# Designing an Antibody Fv Against Ribonuclease VapC

The target was ribonuclease VapC from the DPANN group.

Target sequence: MIYFDTNIFVYPHTGNDAVSGACIKLLEKAMSEEIKACTSIITWDEFQYALKKKFHDREKAVELSKDFLAMPNIIFLEANKEIIESAQKITEKYNIAPRDAIHAATAIINGIKEIISDDPDFDKITELKRIKI

Starting Fv, numbered sequentially along each chain: VH: QVHLQQSGAELMKPGASVKISCKATGYSLTDHAMEWVKQRPGHGLEWLGEILALLNHTHYNEKFKGKATFTTDTSSNTAYMQLSSLTSEDSAVYYCSRLDTGKGFTYWGQGTSVTVSS VL: DIVMTQATPSIPVTPGESVSISCRSNKSVLGVDGEDDLYWFLQRPGQSPRLLIFRASNRASGVPDRFSGSGSGTAFTLRISRVEAADVGIYFCLQDLELPLTFGAGTKLELK

Predicted starting complex, target first:
């Protein structure tokens, strides 16, 4: 199972380059169960925020969020106090942003060692292997 | 110099418990996961699980859940494994090993022999 | 669980020969980045295991270049050219793509 960073879901809507194409292929593989993919429940919040910012259109961002939540075979991992406590330790150790720390903690606590992300800050976290898009 | 020093051999009776230590030098236990591995003659190597000292979090192989318990003492930079309710099937050499994510089990302790006999 | 199979339990060799050791998995261990999460270890008699190859084909520090790993997906090979007496021992493969981490049963390399 592999953990998808928020931008895997965002880039198909905001870009038209090779990275956007790679994200579309990854999502297709995940939805068809060719690969087993997961993300955090907080990814919904980040997804909607990113699209509101990009399009300046609340209604469009809300509709795309419905499509996001309807994607088959994407596992949304819960956030709880243990995840947040782990994220706190990660931010203290590696000096990374809290949202990245929540993604890292969610993956690590669930036994997932690989994250797909373009954010090189995940390279600081020795418990994870970042896979570039 | 990274080194993992395990406690000495243990001769135990059935039903007892044993605690094996793994003292790390040359790095902080909070920097890497610690793996525990069992080796019986004829059974090869079996992964027991891991402890992430930074997060105080453990992943157990389901086969050994309830048998093995992992802890750490960060002030002494030492990892521990306790085996409970010992049977002859627990007679093995037990290793600790440091996981370097993306590179594997790069440093191993010398092994601790546990023998369970009546 | 990913099952790792080393079908050959023992290989007799003469020093100077080349030998290949096989490892197969019941599921792909290929990561999304195109690298396999497959590792090779040597355990010499009376010693702890030693990492030889990481991610299918990368030699660990201090490992001679006569050791090489190859393969992809579900089938992997460790090749040892010009076998030496010090190469005697048991060779294990390991996957770390998913929990539980799993080892092959081992292949013992013995001198004739």
């Amino acid at each position: 199972m592999i953990y998808f960073d928020t931008n895997i879901f965002v880039y198909p809507h905001t870009g038209n380059d090779a990275v956007s194409g790679a994200c579309i292929k990854l999502l297709e593989k995940a939805m068809s169960e060719e690969i087993k993919a997961c993300t955090s429940i907080i990814t919904w919040d980040e997804f909607q925020y990113a699209l509101k910012k990009k399009f300046h259109d609340r209604e469009k961002a809300v509709e795309l969020s419905k499509d996001f939540l309807a994607m088959p075979n994407i596992i949304f991992l819960e956030a709880n106090k243990e995840i947040i406590e782990s994220a706190q330790k990660i931010t203290e150790k590696y000096n990374i942003a809290p949202r990245d720390a929540i993604h890292a903690a969610t993956a690590i606590i669930n036994g997932i060692k690989e994250i797909i992300s373009d954010d090189p800050d995940f390279d600081k976290i020795t418990e994870l292997k970042r896979i570039k898009i | 110099q990274v080194h993992l020093q395990q406690s000495g051999a243990e001769l135990m009776k059935p039903g007892a418990s044993v605690k094996i230590s793994c003292k790390a030098t040359g790095y902080s236990l909070t920097d890497h996961a610690m793996e525990w591995v069992k080796q019986r003659p004829g059974h090869g190597l079996e992964w027991l699980g891991e402890i992430l000292a930074l997060l105080n979090h453990t992943h157990y192989n389901e086969k050994f859940k309830g048998k093995a318990t992992f802890t750490t003492d960060t002030s002494s930079n030492t990892a521990y494994m306790q085996l409970s309710s010992l049977t002859s099937e627990d007679s093995a050499v037990y290793y600790c090993s440091r996981l370097d994510t993306g590179k594997g089990f790069t440093y191993w302790g010398q092994g601790t022999s546990v023998t369970v006999s009546s | 669980d990913i099952v790792m199979t080393q079908a050959t339990p023992s290989i007799p060799v003469t020093p100077g020969e080349s030998v290949s050791i096989s490892c197969r998995s019941n599921k792909s261990v290929l990561g999304v980045d195109g690298e396999d999460d497959l590792y090779w270890f040597l355990q010499r008699p009376g010693q702890s295991p030693r990492l030889l190859i990481f991610r299918a084909s990368n030699r660990a520090s201090g490992v001679p270049d006569r050791f090489s790993g190859s393969g992809s997906g579900t089938a992997f090979t460790l090749r040892i050219s010009r076998v030496e007496a010090a190469d005697v021992g048991i060779y294990f493969c390991l996957q770390d793509l998913e929990l539980p981490l799993t080892f092959g049963a081992g292949t013992k390399l013995e001198l004739k």

All structures and binding effects described here were predicted by computation, not measured experimentally.

## Heavy CDR-H2 and the target helices

The first variant combined heavy H57N with light D37N and R55S. Heavy His57 had hydrogen-bonded to target Glu82 and the Ile109 backbone, while light Asp37 and Arg55 lay near like charges, target Glu114 and Lys129. Predicted binding was weaker than for the starting baseline. Heavy Asn57 packed against target Ile109 without either hydrogen bond, and heavy Thr101 lost its bond to the target Thr126 backbone. These losses probably outweighed any relief from repulsion.

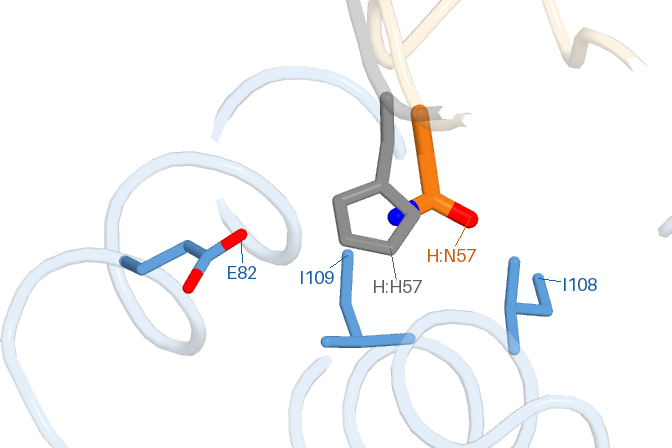
Heavy H57N beside target Glu82, Ile108 and Ile109, with the old side chain gray, the new one orange and target residues blue. Only one of the repeated predictions is pictured each time, with dashes for its possible hydrogen bonds; a bond that most other predictions lack is treated as absent in the text.

Next came heavy L52Y and L55P with light D33A. Both leucines had touched target Ile108, heavy Leu55 also covered Ser86, Lys89 and Ile90, and light Asp33 formed a salt bridge with target Lys129. Predicted binding was greatly reduced, and no reliable complex emerged. A bulky ring, a backbone-constraining proline or the lost charge could each have been responsible.

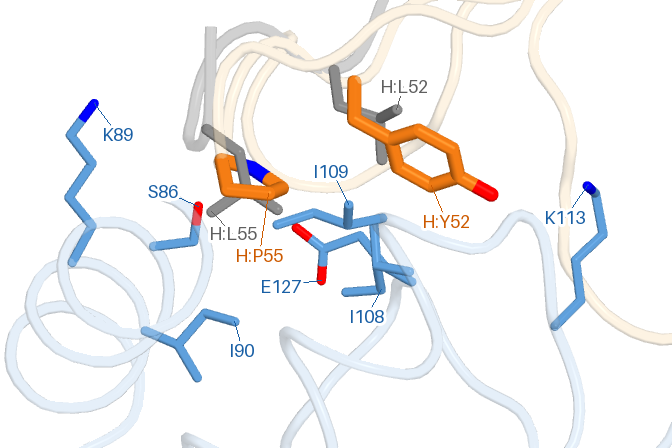
Heavy L55P and L52Y near target Ser86, Lys89, Ile90 and Ile108.

Heavy D31N and L52R were then paired with light R55N. The swaps replaced a salt-bridge partner of target Lys93, the leucine against Ile108 and the arginine near Lys129. Predicted binding was much weaker, with the antibody's placement uncertain. Removing an acid and adding arginine plausibly suited this lysine-rich surface poorly.

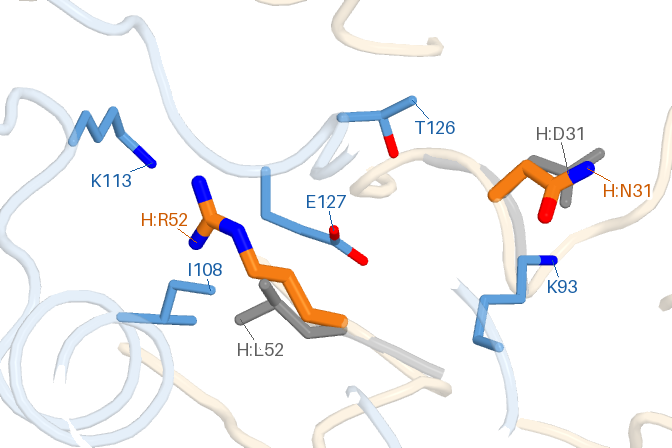
Heavy L52R and D31N, laid onto the baseline's pose, near target Lys93, Ile108 and Glu127.

Another variant carried heavy L54G and H59L. Heavy Leu54 had rested on target Lys93, and heavy His59 had hydrogen-bonded to the backbone of target Ile108 and Ile109. Predicted binding fell sharply, leaving no trustworthy pose. Glycine offers no side chain for packing and leucine none for hydrogen bonding, so either swap may have contributed.

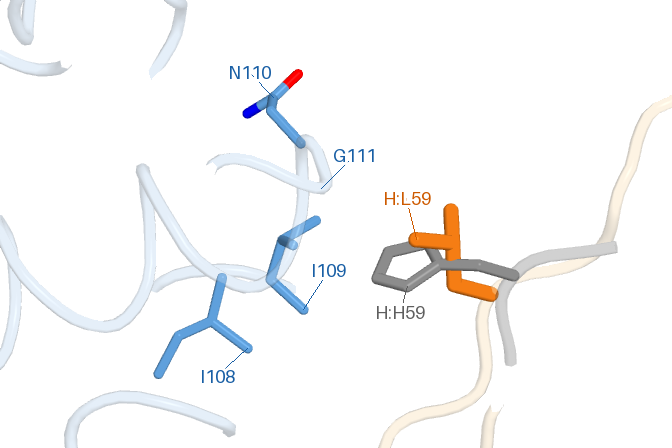
Heavy H59L beside target Ile108, Ile109, Asn110 and Gly111.

Heavy L55I altered the leucine spanning target Ser86, Lys89, Ile90 and Ile108, while light D36S changed a residue without a steady contact. Predicted binding was essentially unchanged, and the baseline stayed. Heavy Ile55 touched only target Ser86 and Ile90, and light Ser36 remained unengaged. Retaining a hydrophobic group against target Ile90 apparently sufficed here.

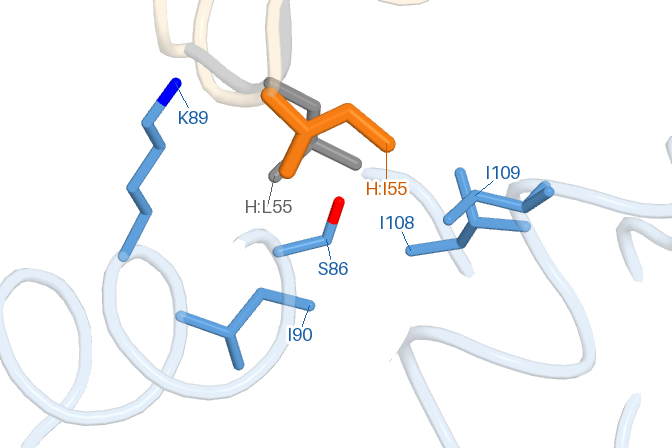
Heavy L55I among target Ser86, Lys89, Ile90, Ile108 and Ile109.

The same leucine was swapped in heavy L55S, alongside heavy G102S and light D33N. Heavy Gly102 had grazed target Lys129, the salt-bridge partner of light Asp33. Predicted binding was far weaker, and the complex could not be modelled with confidence. Serine probably covered the hydrophobic patch poorly, and asparagine could not preserve the charge pair.

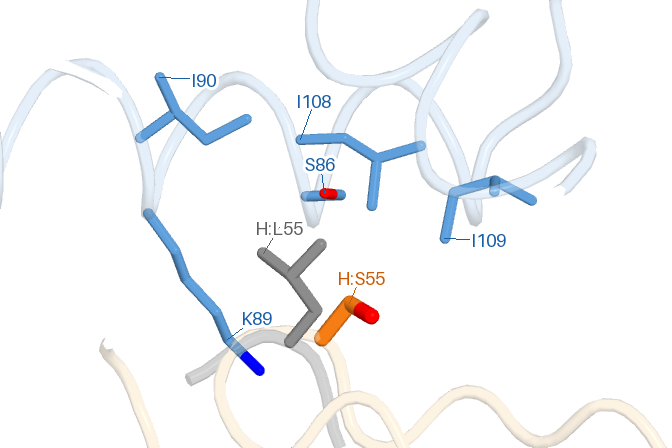
Heavy L55S facing target Ser86, Lys89, Ile90, Ile108 and Ile109.

## Light CDR-L1 and the target strands

The next variant joined heavy T30D and L52I to light G31S. Heavy Thr30 had hydrogen-bonded to target Lys93, heavy Leu52 touched Ile108, and light Gly31 had no lasting contact. Predicted binding improved, making this the new baseline. Light Ser31 gained a hydrogen bond to target Glu114, heavy Ile52 kept the Ile108 contact, and heavy Asp30 only brushed Lys93 and Glu127. The added hydroxyl was a plausible source of the gain, though it was not tested alone.

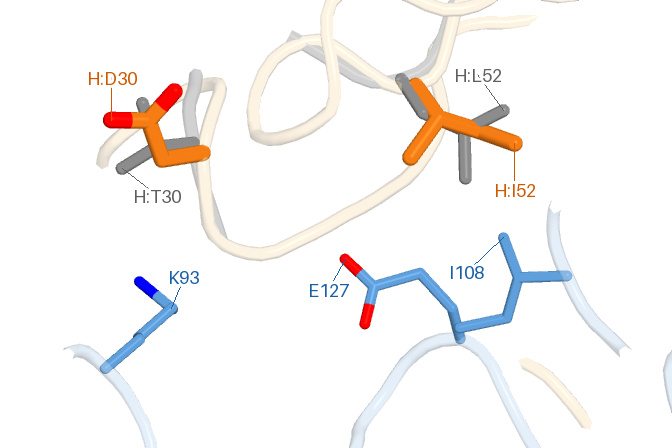
Heavy L52I and T30D near target Lys93, Ile108 and Glu127.

Heavy G102Y and light V32L followed. The glycine had scarcely reached target Lys129, whereas the valine sat against target Ile2, Ile35, Ile116 and Ile131. Predicted binding was stronger, and both swaps were carried forward. Light Leu32 kept these contacts except Ile116, while heavy Tyr102 skimmed target Leu128. Light Asp37 gained a salt bridge with target Lys129, and heavy Ile52 shifted from Ile108 to Glu127. The benefit may have come from this resettling or from leucine's fit among the isoleucines.

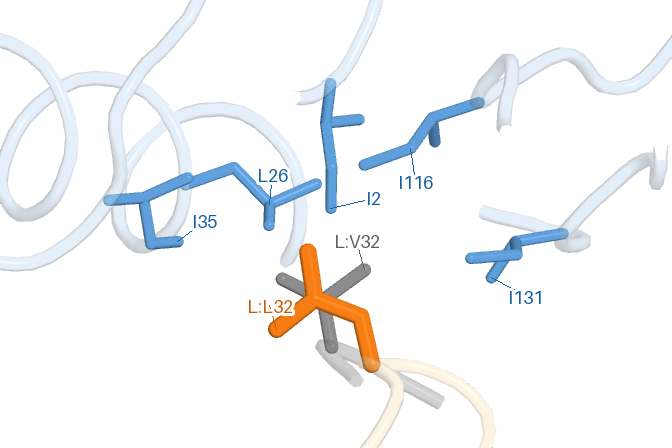
Light V32L among target Ile2, Leu26, Ile35, Ile116 and Ile131.

Light L32V reversed the swap at the isoleucine cluster, together with heavy H32F and H57T. Heavy His32 had lightly touched target Thr126 and Glu127, and heavy His57 still bonded to Glu82 and Ile109. Predicted binding was reduced. Light Val32 regained target Ile116 and heavy Phe32 packed against Thr126, but heavy Thr57 made neither of histidine's hydrogen bonds. As with asparagine earlier, the shorter side chain probably could not bridge those partners.

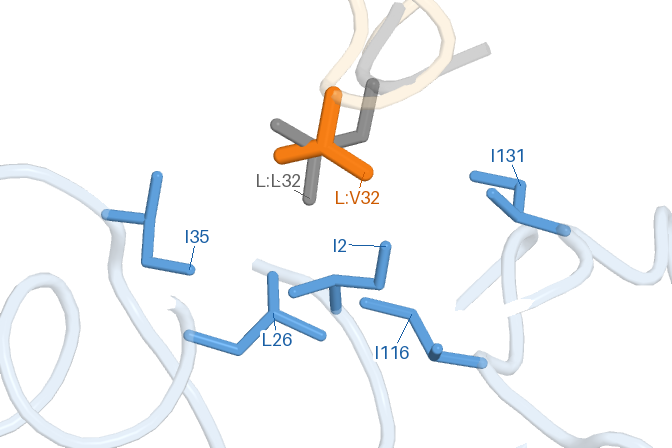
Light L32V against target Ile2, Leu26, Ile35, Ile116 and Ile131.

Light L32I, at the same cluster, came with heavy L54G and light L97F. Heavy Leu54 now lay across target Lys89 and Lys93, and light Leu97 grazed Lys113 and Glu114. Predicted binding was much weaker. Light Ile32 added target Leu26 to its contacts, but heavy Gly54 hardly reached Lys89 and light Phe97 held no steady contact. Both variants containing heavy L54G fared badly, suggesting that packing against the lysines' hydrocarbon stems mattered.

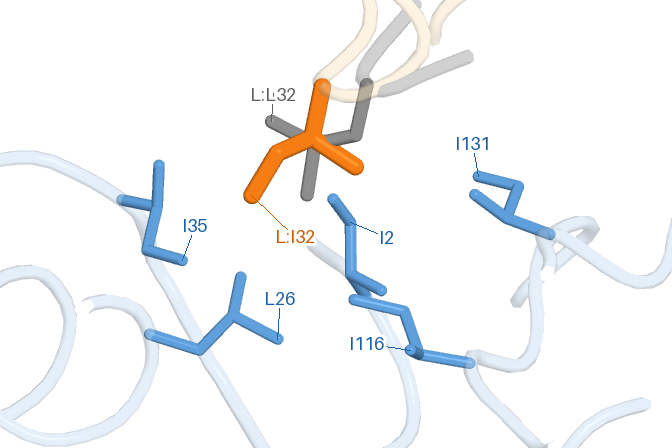
Light L32I beside target Ile2, Leu26, Ile35, Ile116 and Ile131.

Heavy L55I returned with light S31G and L32V. Heavy Leu55 had touched target Ser86, Ile90 and Ile108, light Ser31 now hydrogen-bonded to both Glu114 and Lys129, and light Leu32 occupied the cluster. Predicted binding declined. Heavy Ile55 lost target Ile108, light Gly31 made no hydrogen bonds, and light Val32 missed Ile131. Because heavy L55I had been tolerated before, the light swaps were the likelier cause.

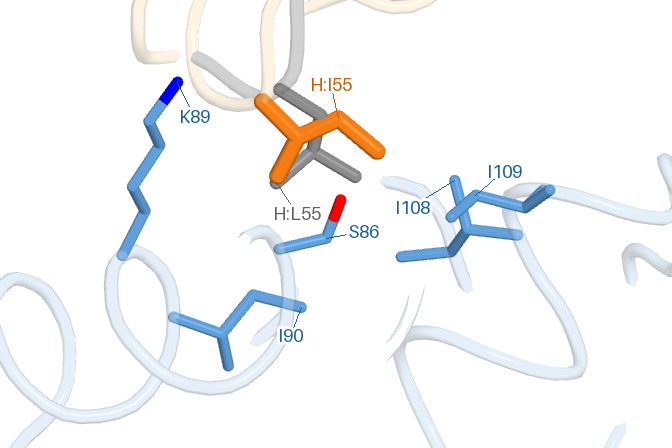
Heavy L55I near target Ser86, Lys89, Ile90, Ile108 and Ile109.

## Light CDR-L3 and the isoleucine cluster

A further variant combined heavy H32N with light D36N and L99F. Heavy His32 had brushed target Thr126 and Glu127, light Asp36 had no regular partner, and light Leu99 packed against target Gly111 and Lys113. Predicted binding was stronger, so this became the baseline. The new residues kept the same contacts, and heavy His59 lost its bond to target Ile109, leaving the gain unexplained. A flat ring may simply have suited the exposed glycine backbone and lysine stem.

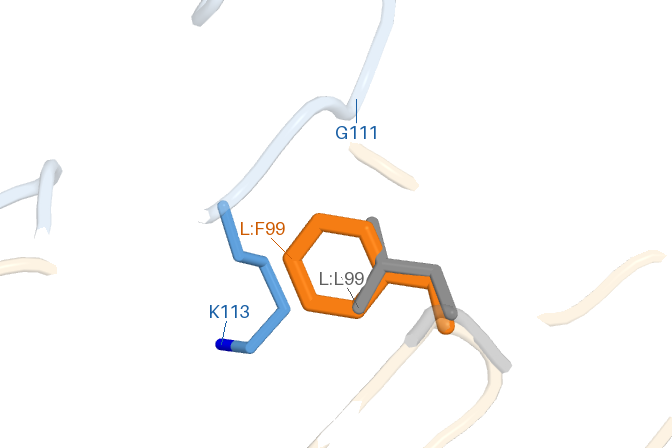
Light L99F beside target Gly111 and Lys113.

Light L32T, F99M and L101F then replaced the leucine in the cluster, the ring against target Gly111 and Lys113, and a leucine just reaching Lys113. Predicted binding dropped steeply. Light Thr32 retained only target Ile2, light Met99 only Gly111, and light Phe101 stayed peripheral. Light Ser31 also lost its bond to target Lys129. Heavy His59 and Thr101 gained hydrogen bonds to the target backbone, but these apparently could not offset the lost packing.

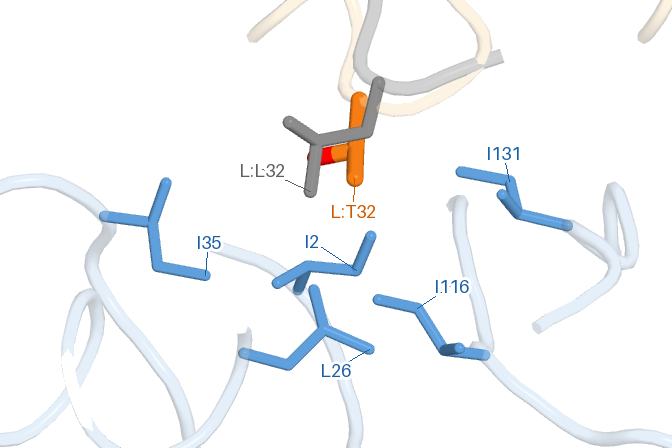
Light L32T facing target Ile2, Leu26, Ile35, Ile116 and Ile131.

Heavy I52L and Y102R were combined with light L32H. Heavy Ile52 had packed against target Glu127, heavy Tyr102 by now against Lys129, and light Leu32 against Ile2, Ile35 and Ile131. Predicted binding was weaker. The new heavy residues kept those partners, while light His32 lost target Ile35 and hydrogen-bonded to Glu114. A polar ring among isoleucines, or arginine beside lysine, may have been costly.

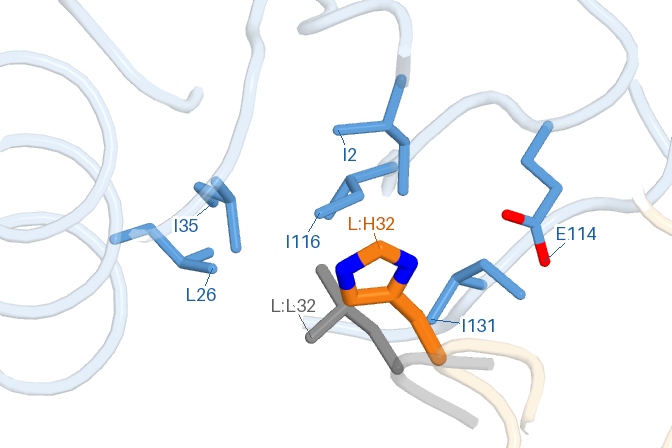
Light L32H near target Ile2, Ile35, Glu114 and Ile131.

## The complete interface

The best design carried heavy T30D, H32N, L52I and G102Y with light G31S, V32L, D36N and L99F. Its interface was modelled confidently, and its predicted binding was far stronger than at the start.

Final sequence: VH: QVHLQQSGAELMKPGASVKISCKATGYSLDDNAMEWVKQRPGHGLEWLGEIIALLNHTHYNEKFKGKATFTTDTSSNTAYMQLSSLTSEDSAVYYCSRLDTYKGFTYWGQGTSVTVSS VL: DIVMTQATPSIPVTPGESVSISCRSNKSVLSLDGENDLYWFLQRPGQSPRLLIFRASNRASGVPDRFSGSGSGTAFTLRISRVEAADVGIYFCLQDLEFPLTFGAGTKLELK

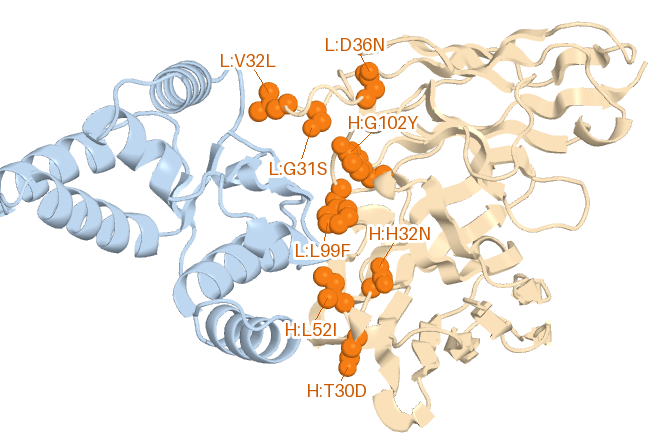
The final complex, with the target pale blue, the antibody pale orange and side chains differing from the start as orange spheres.

Because swaps were always made together, individual preferences remained inferences. The predictions favored hydrophobic side chains on both antibody chains: leucine at light 32 against target Ile2, Ile35 and Ile131, leucine or isoleucine at heavy 55 against Ile90, and leucine at heavy 54 across Lys89 and Lys93. Aromatic rings appeared to suit light 99, against target Gly111 and Lys113, and heavy 102, against Lys129.

Around this packing, they favored specific polar partners. Heavy Asp31 paired with target Lys93, and light Asp33 and Asp37 with Lys129. Light Ser31 bonded to target Glu114 and Lys129, heavy His57 to Glu82 and the Ile109 backbone, and heavy His59 to the Ile108 backbone.

The predictions argued against neutralizing those acids or replacing those histidines. They also disfavored glycine at heavy 54, proline or serine at heavy 55, tyrosine or arginine in place of the compact isoleucine at heavy 52, and polar side chains at light 32.